Designing an antibody Fv against a putative transcriptional regulator from Bacillota

Target, a putative transcriptional regulator from Bacillota (residues unprefixed): MTRHKRERFKQLRRAYGTQDKVGAAVGVTGTMIRYIENGNATPSGKLMLKLSFLFDTPVNELFPDVEMEAQSEAVLDALR

Starting Fv (H: for heavy, L: for light, each chain numbered sequentially): VH: EVQLVESGGGVVQPGRSLRLSCAASGFTFRRNMMHWVRQAPGKGPEWVAVIAPGRGISHSADSVKGRFTISRDNSFNTLYLQMNSLGPEDTAVYYCARLVQSSGSGYPDEDRAFWGQGTLVTVSS VL: QSVLTQPPSVSGAPGQRVTISCTGSSSNIGAGEDVHWYQQLPGRAPKLLIFDDNKRPSGVPDRFSGSKSGTSASLAITGLQTEDEAYYYCQSFDQSINSSVFGGGTKVTVL

The predicted pose of the binder on its target:
């Protein structure tokens, strides 16, 4: 089911154009965009914001897996 | 309840223009990617265009590129297709659709893709 | 022509099993792209039947199943019923043309 954990990113990228075209727009390679899209890399905070701006879509919708990890870590930290 | 209601179809002569509309309700329209898909008589569906929530993010099939323009008005939950330079090959039922996409952790499985009832466009001399 | 190839028709008696093939290429199904299936009753819009190769939405009977291998996908209908008489379409995505792509459709006839 969640093999493509960043499906919203993937669909927005497809509407924008090729992975190379998105990479050029945000200053990385198309290969890096492919890794990010497929969940095989997590972009830096700055790159996340660039992608969020490019797609006019909140970071938590582009990267729901990262949001989930961050929320889980914040709950554990608060219980300290 | 998701509803997509297309309008604006009709009979036109070759070379003319039509503008299709699709009224959407029952989901958060402004955050969804929306599609036009057409189906010529007796044939399978053909994807026409997609528009994303973001500014100016849209893409269309090569067969209609430069002639058709997809747009949206999020204030009125309405999707549009401007069709210029129509030819007989554009004769089809045009569907407004939400196709399968992953943003739907808040969407039931049966609502992952939803098509309207369509509006018929006939291009004939 | 449709990018994905389906047989134009298949038929079966009530209670039998029918299968519908959906043949793509290395730029779509063969590239690992998901396959979705739609049922279209006469005069109606297509309705989602199977998504992500083999998953059923709520309300779709378990006699409908999907599978994918190589460059092809298959929809199986077991326990065929008269209400299953409809057109069935497969859908995927083609990376080379950056577009959603569909099959030409298969009419299922219940004898």

All structures and effects on binding described here are computer predictions, not measurements.

1. Problem: H:Gly54 in CDR-H2 just grazes the target's Asp56. What does H:G54F do? Solution: Predicted binding is far weaker, and the starting Fv remains the working design. No reliable bound structure emerges. The loop may lack room for an aromatic ring, or need a backbone shape that glycine allows.

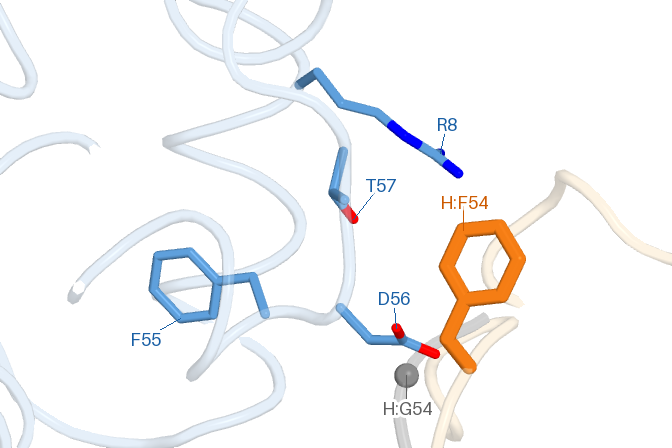
H:G54F near Arg8, Phe55, Asp56 and Thr57, with the old side chain gray, the new one orange and target residues blue. Only one of the repeated predictions is pictured each time, with dashes for its possible hydrogen bonds; the text goes by what most predictions agree on, which may be fewer bonds.

2. Problem: H:His59, also in CDR-H2, makes faint contact with Ala15. How does H:H59R fare? Solution: It comes out ahead in the prediction and becomes the working design. The arginine hydrogen-bonds to the backbone of Arg14. Its long side chain, tipped with hydrogen-bond donors, probably reaches a carbonyl that histidine cannot.

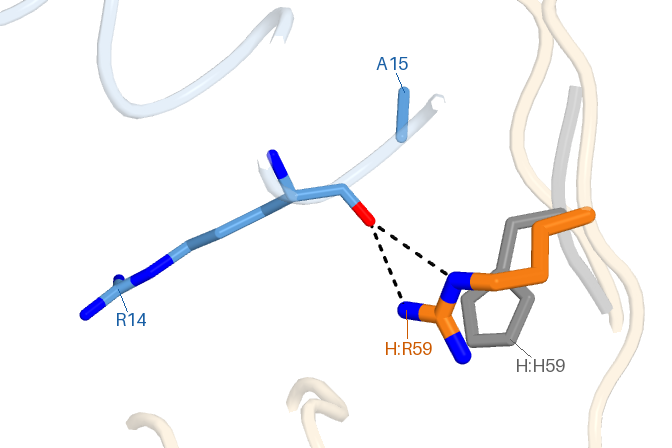
H:H59R beside the target's Arg14 and Ala15.

3. Problem: H:Ser102 in CDR-H3 rests against Glu7, while L:Gln95 in CDR-L3 has no lasting target contact. What follows from H:S102I + L:Q95E? Solution: Predicted binding is stronger, and both replacements are kept. H:Ile102 lies against His4 as well as Glu7. L:Glu95 forms salt bridges with Arg13 and Arg14, though it also sits near the like-charged Glu37. Broader packing and charge pairing could each help, and their shares cannot be separated.

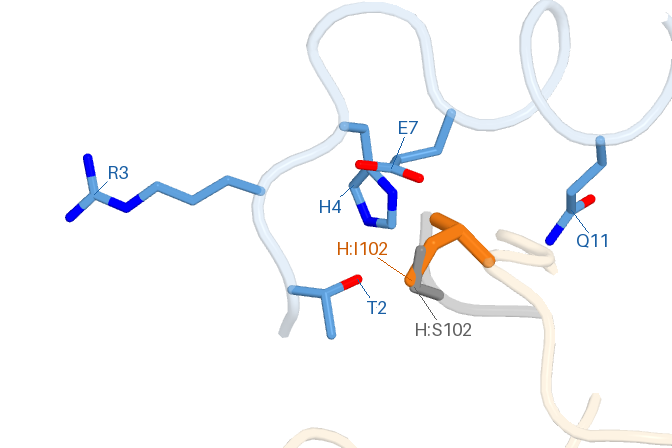
H:S102I with the target's His4, Glu7 and Gln11.

4. Problem: H:Arg59 hydrogen-bonds to the Arg14 backbone. What happens when H:R59H restores histidine? Solution: The candidate is a poorer predicted binder, so arginine stays. Histidine settles against Ala15 but loses the hydrogen bond, suggesting that this packing is worth less than the bond it replaces.

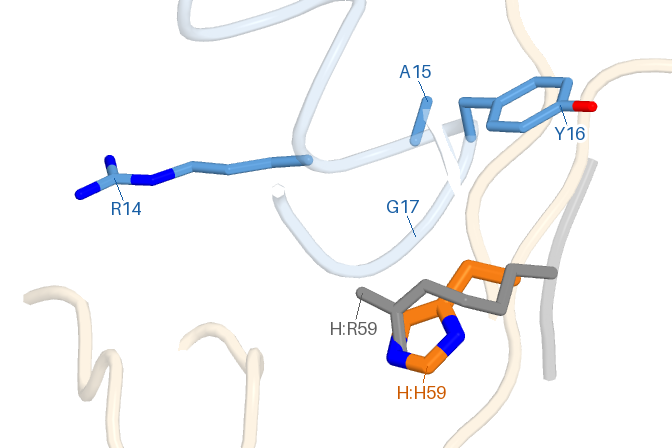
H:R59H alongside target residues Arg14 to Gly17.

5. Problem: H:Arg31 in CDR-H1 has a backbone hydrogen bond to Arg8 and a salt bridge with Glu61, and H:Arg59 bonds to the Arg14 backbone. What comes of H:R31P + H:R59E? Solution: Predicted binding is about the same, and neither replacement is kept. Proline retains the Arg8 bond without the salt bridge. H:Glu59 gives up Arg14 but lies against Ala15, bonding to it backbone to backbone. H:Ser58 gains a similar bond to Ala15, and L:Asn98 a hydrogen bond to Arg13. These gains may offset the losses.

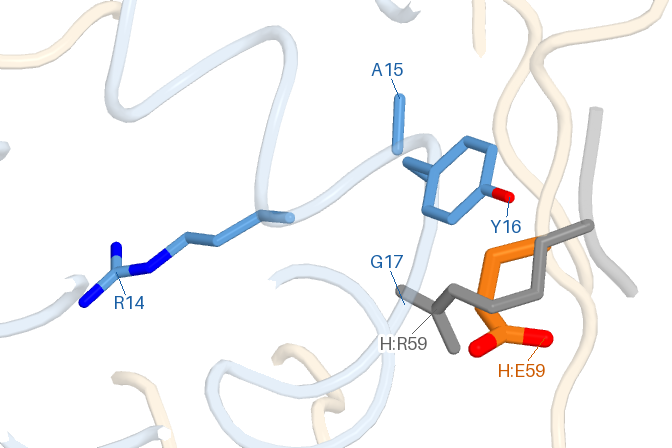
H:R59E with the target's Arg14, Ala15, Tyr16 and Gly17.

6. Problem: L:Asp52 in CDR-L2 has no persistent contact with the target. How does L:D52T compare? Solution: The prediction is essentially level, so the working design stands. Threonine finds no partner either, as might be expected outside the interface. The backbone bond from H:Arg31 to Arg8 disappears at no evident cost.

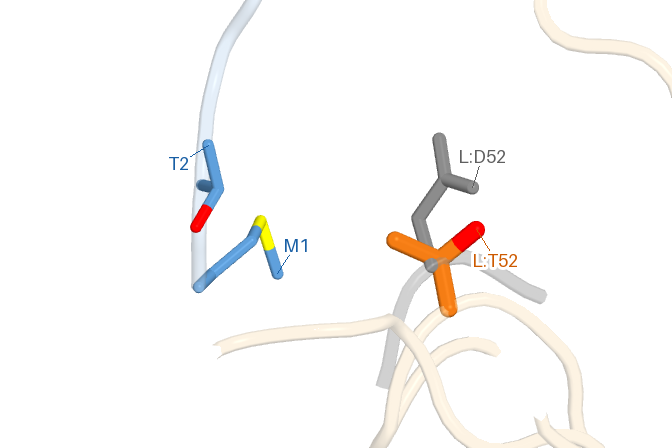
L:D52T with the target's Met1 and Thr2.

7. Problem: L:Asn98 in CDR-L3 brushes Arg13, Arg14, Gly17 and Thr18. What is the effect of L:N98S? Solution: Predicted binding hardly changes, and asparagine is retained. The smaller serine only skims Thr18, so the other light contacts probably contribute little.

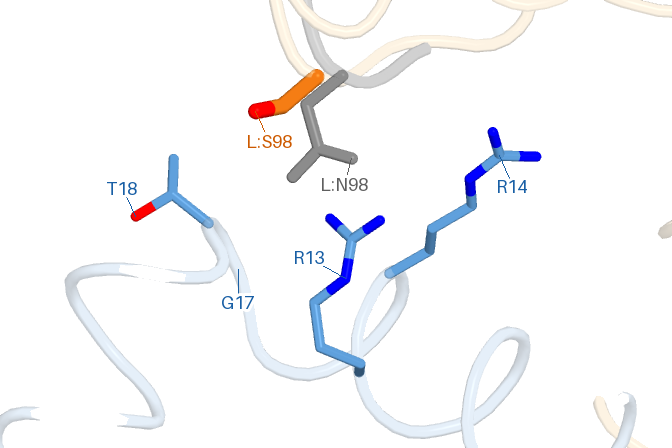
L:N98S among the target's Arg13, Arg14, Gly17 and Thr18.

8. Problem: H:Arg55 in CDR-H2 hydrogen-bonds through its backbone to Asp56. Where does H:R55K leave the design? Solution: The candidate is a comparable predicted binder and is not adopted. Lysine keeps the bond and leans against Asp56. Preserving both the backbone interaction and the positive charge plausibly makes this a mild change.

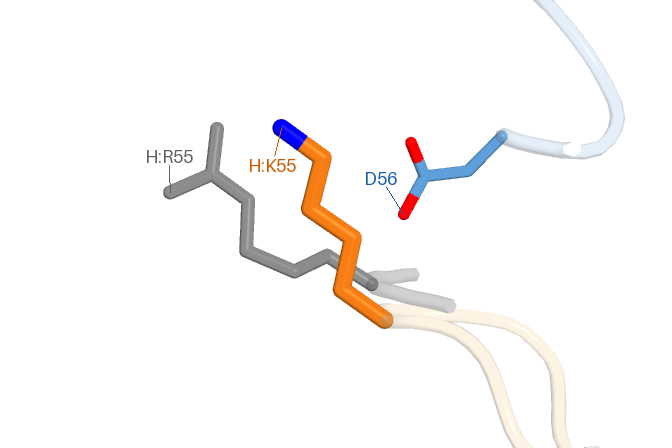
H:R55K next to the target's Asp56.

9. Problem: H:Arg59 bonds to the backbone of Arg14, while L:Glu33 in CDR-L1 forms a salt bridge with its side chain. What does H:R59E + L:E33V do? Solution: It falls far behind in the prediction and is dropped. The complex cannot be modelled with confidence. Because H:R59E is tolerated in candidate 5, suspicion falls on valine, which cannot pair with the charge of Arg14. Losing both interactions together could also be responsible.

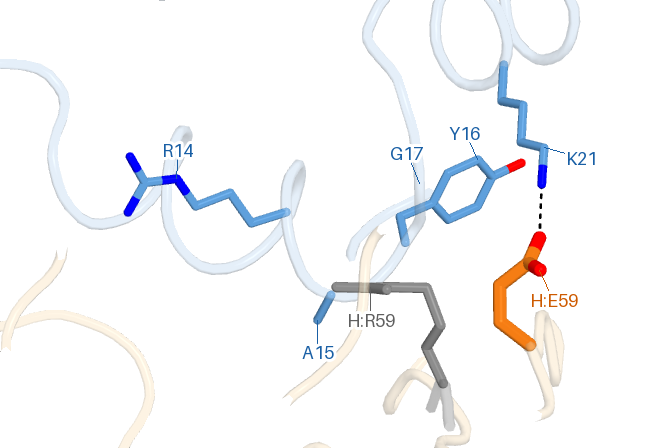
H:R59E with target residues Arg14 to Gly17 and Lys21.

10. Problem: H:Arg59 engages the Arg14 backbone, and L:Asp52 has no regular target partner. How does H:R59Q + L:D52S turn out? Solution: Predicted binding is weaker, leaving the working design in place. H:Gln59 trades the Arg14 bond for packing and a backbone-to-backbone bond with Ala15, while L:Ser52 stays unengaged. Given the neutral result of L:D52T, the loss of arginine is the likelier cause.

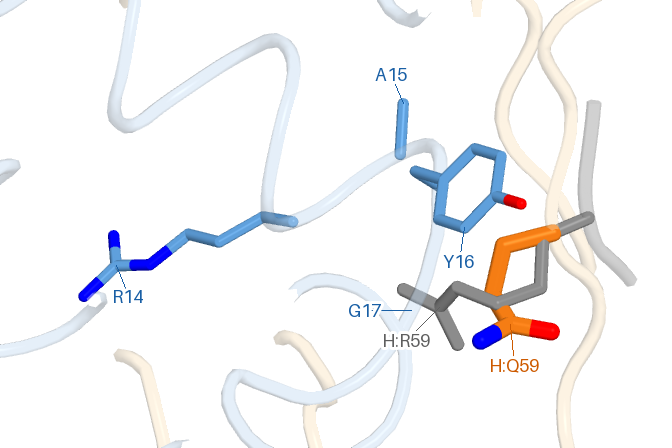
H:R59Q near the target's Arg14, Ala15, Tyr16 and Gly17.

11. Problem: H:Ile57 in CDR-H2 nestles against Ala15, Tyr16 and Phe55. What results from H:I57Q? Solution: This is a poorer predicted binder, and isoleucine stays. Glutamine holds on to Tyr16 alone, although H:Pro53 now meets Leu12 and H:Arg59 meets Ala15. A polar amide probably suits this hydrophobic patch less well than a branched hydrocarbon does.

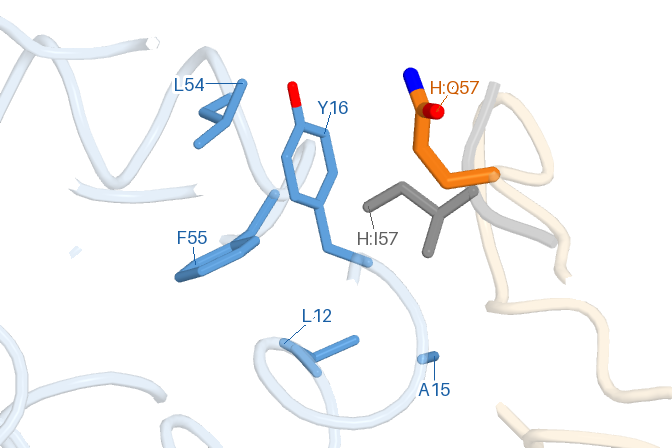
H:I57Q with the target's Leu12, Ala15, Tyr16, Leu54 and Phe55.

12. Problem: H:Ser58 in CDR-H2 lightly touches Ala15, and its neighbor H:Arg59 bonds to the Arg14 backbone. What about H:S58T + H:R59H? Solution: Predicted binding is much weaker, and both are discarded. Threonine still only grazes Ala15, and histidine rests against it without bonding to Arg14. H:Arg55 loses its backbone bond to Asp56, and L:Glu95 no longer pairs with Arg13 or sits near Glu37. The drop exceeds that of H:R59H alone, so the branched threonine may add to it by shifting how the Fv sits.

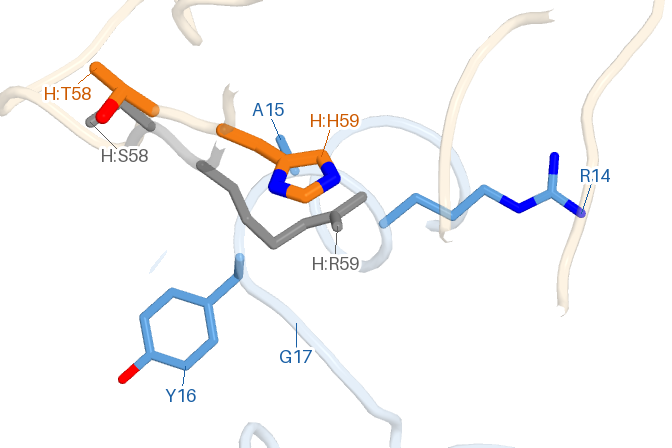
H:S58T + H:R59H beside target residues Arg14 to Gly17.

13. Problem: The backbone of H:Arg55 bonds to Asp56. What is the outcome of H:R55S? Solution: The candidate roughly ties in the prediction, and arginine remains. Serine makes no lasting target contact. Together with the lysine result, this suggests that the interface depends little on this position.

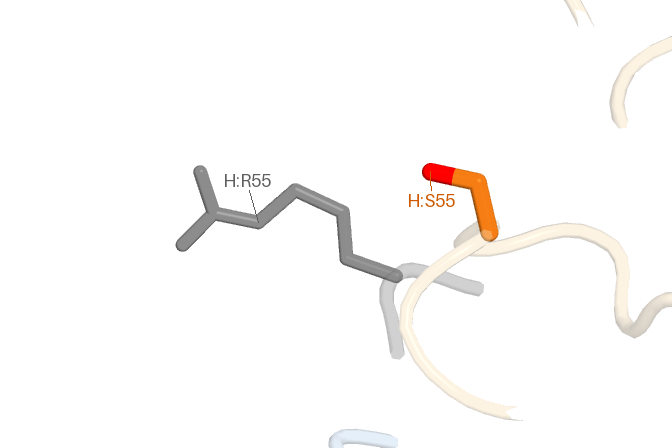
H:R55S, with the old binder laid onto the new pose and no target residue close enough to draw.

14. Problem: L:Asn98 sits in glancing contact with Arg13, Arg14, Gly17 and Thr18. How does the design respond to L:N98Y? Solution: It becomes a far poorer predicted binder, so the replacement is rejected. There is no trustworthy structure to inspect. Since serine is tolerated here, the bulky ring may simply crowd the target.

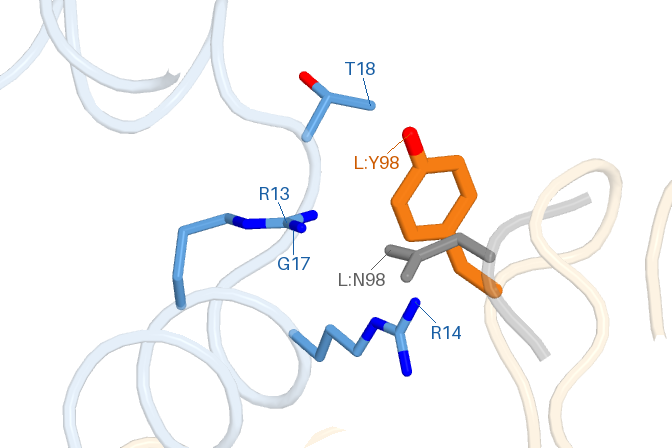
L:N98Y with the target's Arg13, Arg14, Gly17 and Thr18.

15. Problem: L:Ser100 in CDR-L3 has no consistent contact with the target. What does L:S100Y bring? Solution: Predicted binding is stronger, and tyrosine joins the working design. It only brushes Arg14 and Ala15. Elsewhere, H:Ile102 gains a backbone hydrogen bond to Gln11 and L:Asn98 settles against Thr18, while H:Met33 loses its packing with Leu12. The ring's own contacts explain little, so it may act by adjusting the fit of nearby loops.

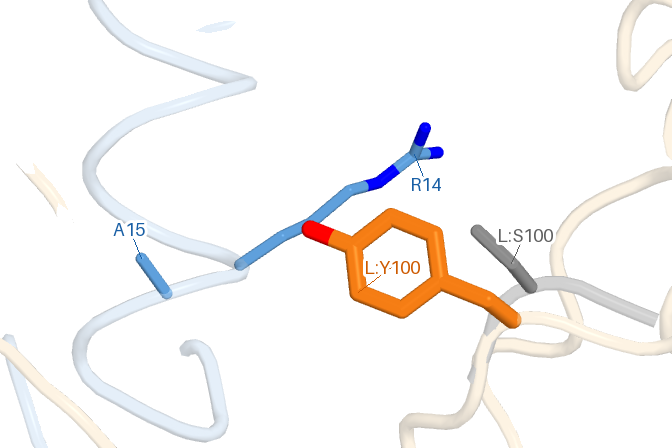
L:S100Y beside the target's Arg14 and Ala15.

16. Problem: H:Arg59 still donates its hydrogen bond to the Arg14 backbone. How does H:R59I perform? Solution: It comes out far behind in the prediction and is set aside. Isoleucine lies against Ala15 and bonds to it backbone to backbone. L:Asn98 picks up a bond to the Arg14 backbone, while H:Arg55 loses a salt bridge it has with Asp56 in the working design. The likely difficulty is that a nonpolar side chain cannot replace arginine as a donor.

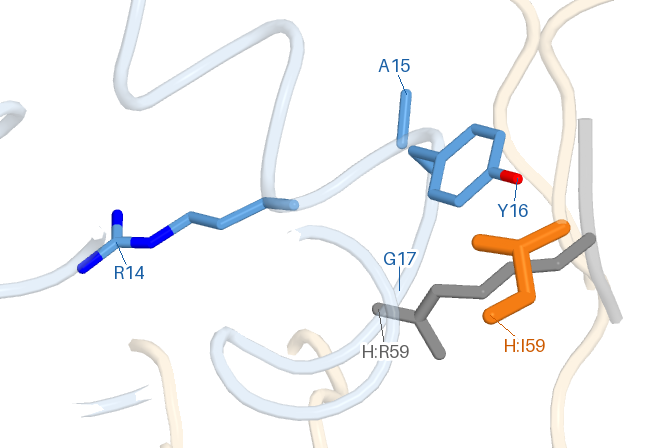
H:R59I alongside the target's Arg14, Ala15, Tyr16 and Gly17.

17. Problem: H:Arg31 bonds through its backbone to Arg8, and H:Gln101 in CDR-H3 skims Arg8 and Gln11. What follows from H:R31N + H:Q101E? Solution: Predicted binding is weaker, and neither is carried forward. H:Glu101 forms a salt bridge with Arg8, but H:Asn31 now only grazes that residue, and H:Ile102 loses its bond to Gln11. The new charge pair apparently fails to repay these losses, though neither replacement can be blamed alone.

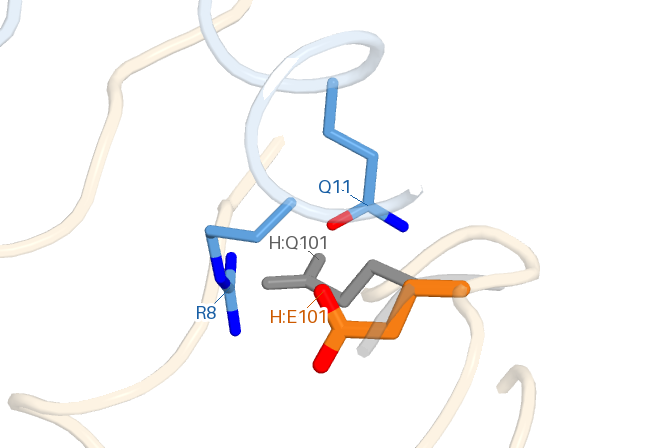
H:Q101E with the target's Arg8 and Gln11.

18. Problem: H:Arg31 has its backbone bond to Arg8, and H:Ser58 makes slight contact with Ala15. How does H:R31Y + H:S58A compare? Solution: The candidate comes out behind in the prediction, and the working design is unchanged. Both contacts survive, and H:Gln101 gains a hydrogen bond to Arg8, but H:Arg55 loses its packing, backbone bond and salt bridge with Asp56. CDR-H2 may have shifted, although the earlier tolerance of H:R55S makes those losses an uncertain explanation.

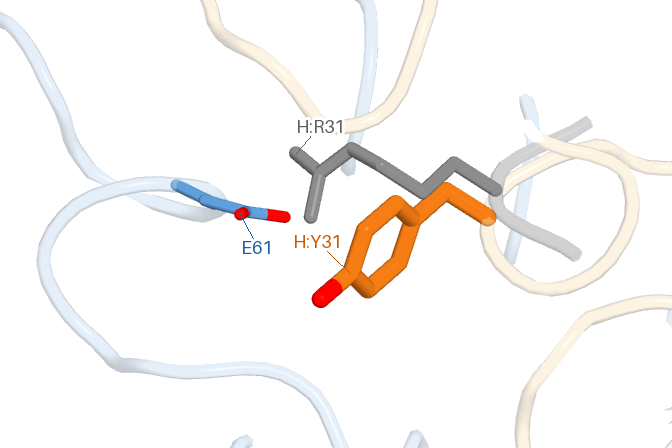
H:R31Y with the target's Glu61.

The best design overall is candidate 15, which carries H:H59R + H:S102I + L:Q95E + L:S100Y. Its predicted binding is far stronger than that of the starting Fv, and its interface is modelled with confidence.

Final Fv: VH: EVQLVESGGGVVQPGRSLRLSCAASGFTFRRNMMHWVRQAPGKGPEWVAVIAPGRGISRSADSVKGRFTISRDNSFNTLYLQMNSLGPEDTAVYYCARLVQISGSGYPDEDRAFWGQGTLVTVSS VL: QSVLTQPPSVSGAPGQRVTISCTGSSSNIGAGEDVHWYQQLPGRAPKLLIFDDNKRPSGVPDRFSGSKSGTSASLAITGLQTEDEAYYYCQSFDESINSYVFGGGTKVTVL

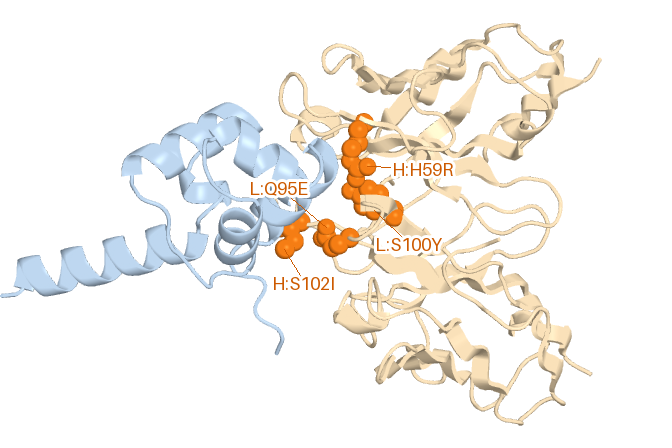
The whole final complex, with the target pale blue, the binder pale orange and side chains that differ from the start as orange spheres.

The predictions favor a binder that surrounds the target's Arg14. Acidic side chains at L:33 and L:95 pair with its charge, with L:Glu95 also reaching Arg13, and the aromatic L:Phe93 lies against it. At H:59 they favor arginine, a long donor that reaches the Arg14 backbone. Every candidate that removes it falls behind, except one with glutamate that gains other hydrogen bonds and draws level.

They also favor a hydrophobic side chain at H:57 against Ala15, Tyr16 and Phe55, and tyrosine at L:100. Isoleucine at H:102 packs against Glu7 and bonds through its backbone to Arg8 and Gln11, though its benefit is seen only together with L:Glu95. Positions H:55 and L:52 appear more forgiving.

The predictions argue against bulky rings at H:54 and L:98, a polar amide at H:57, and probably against threonine at H:58 or removing the charge at L:33. They give no automatic reward for a new salt bridge when existing backbone hydrogen bonds are lost along the way.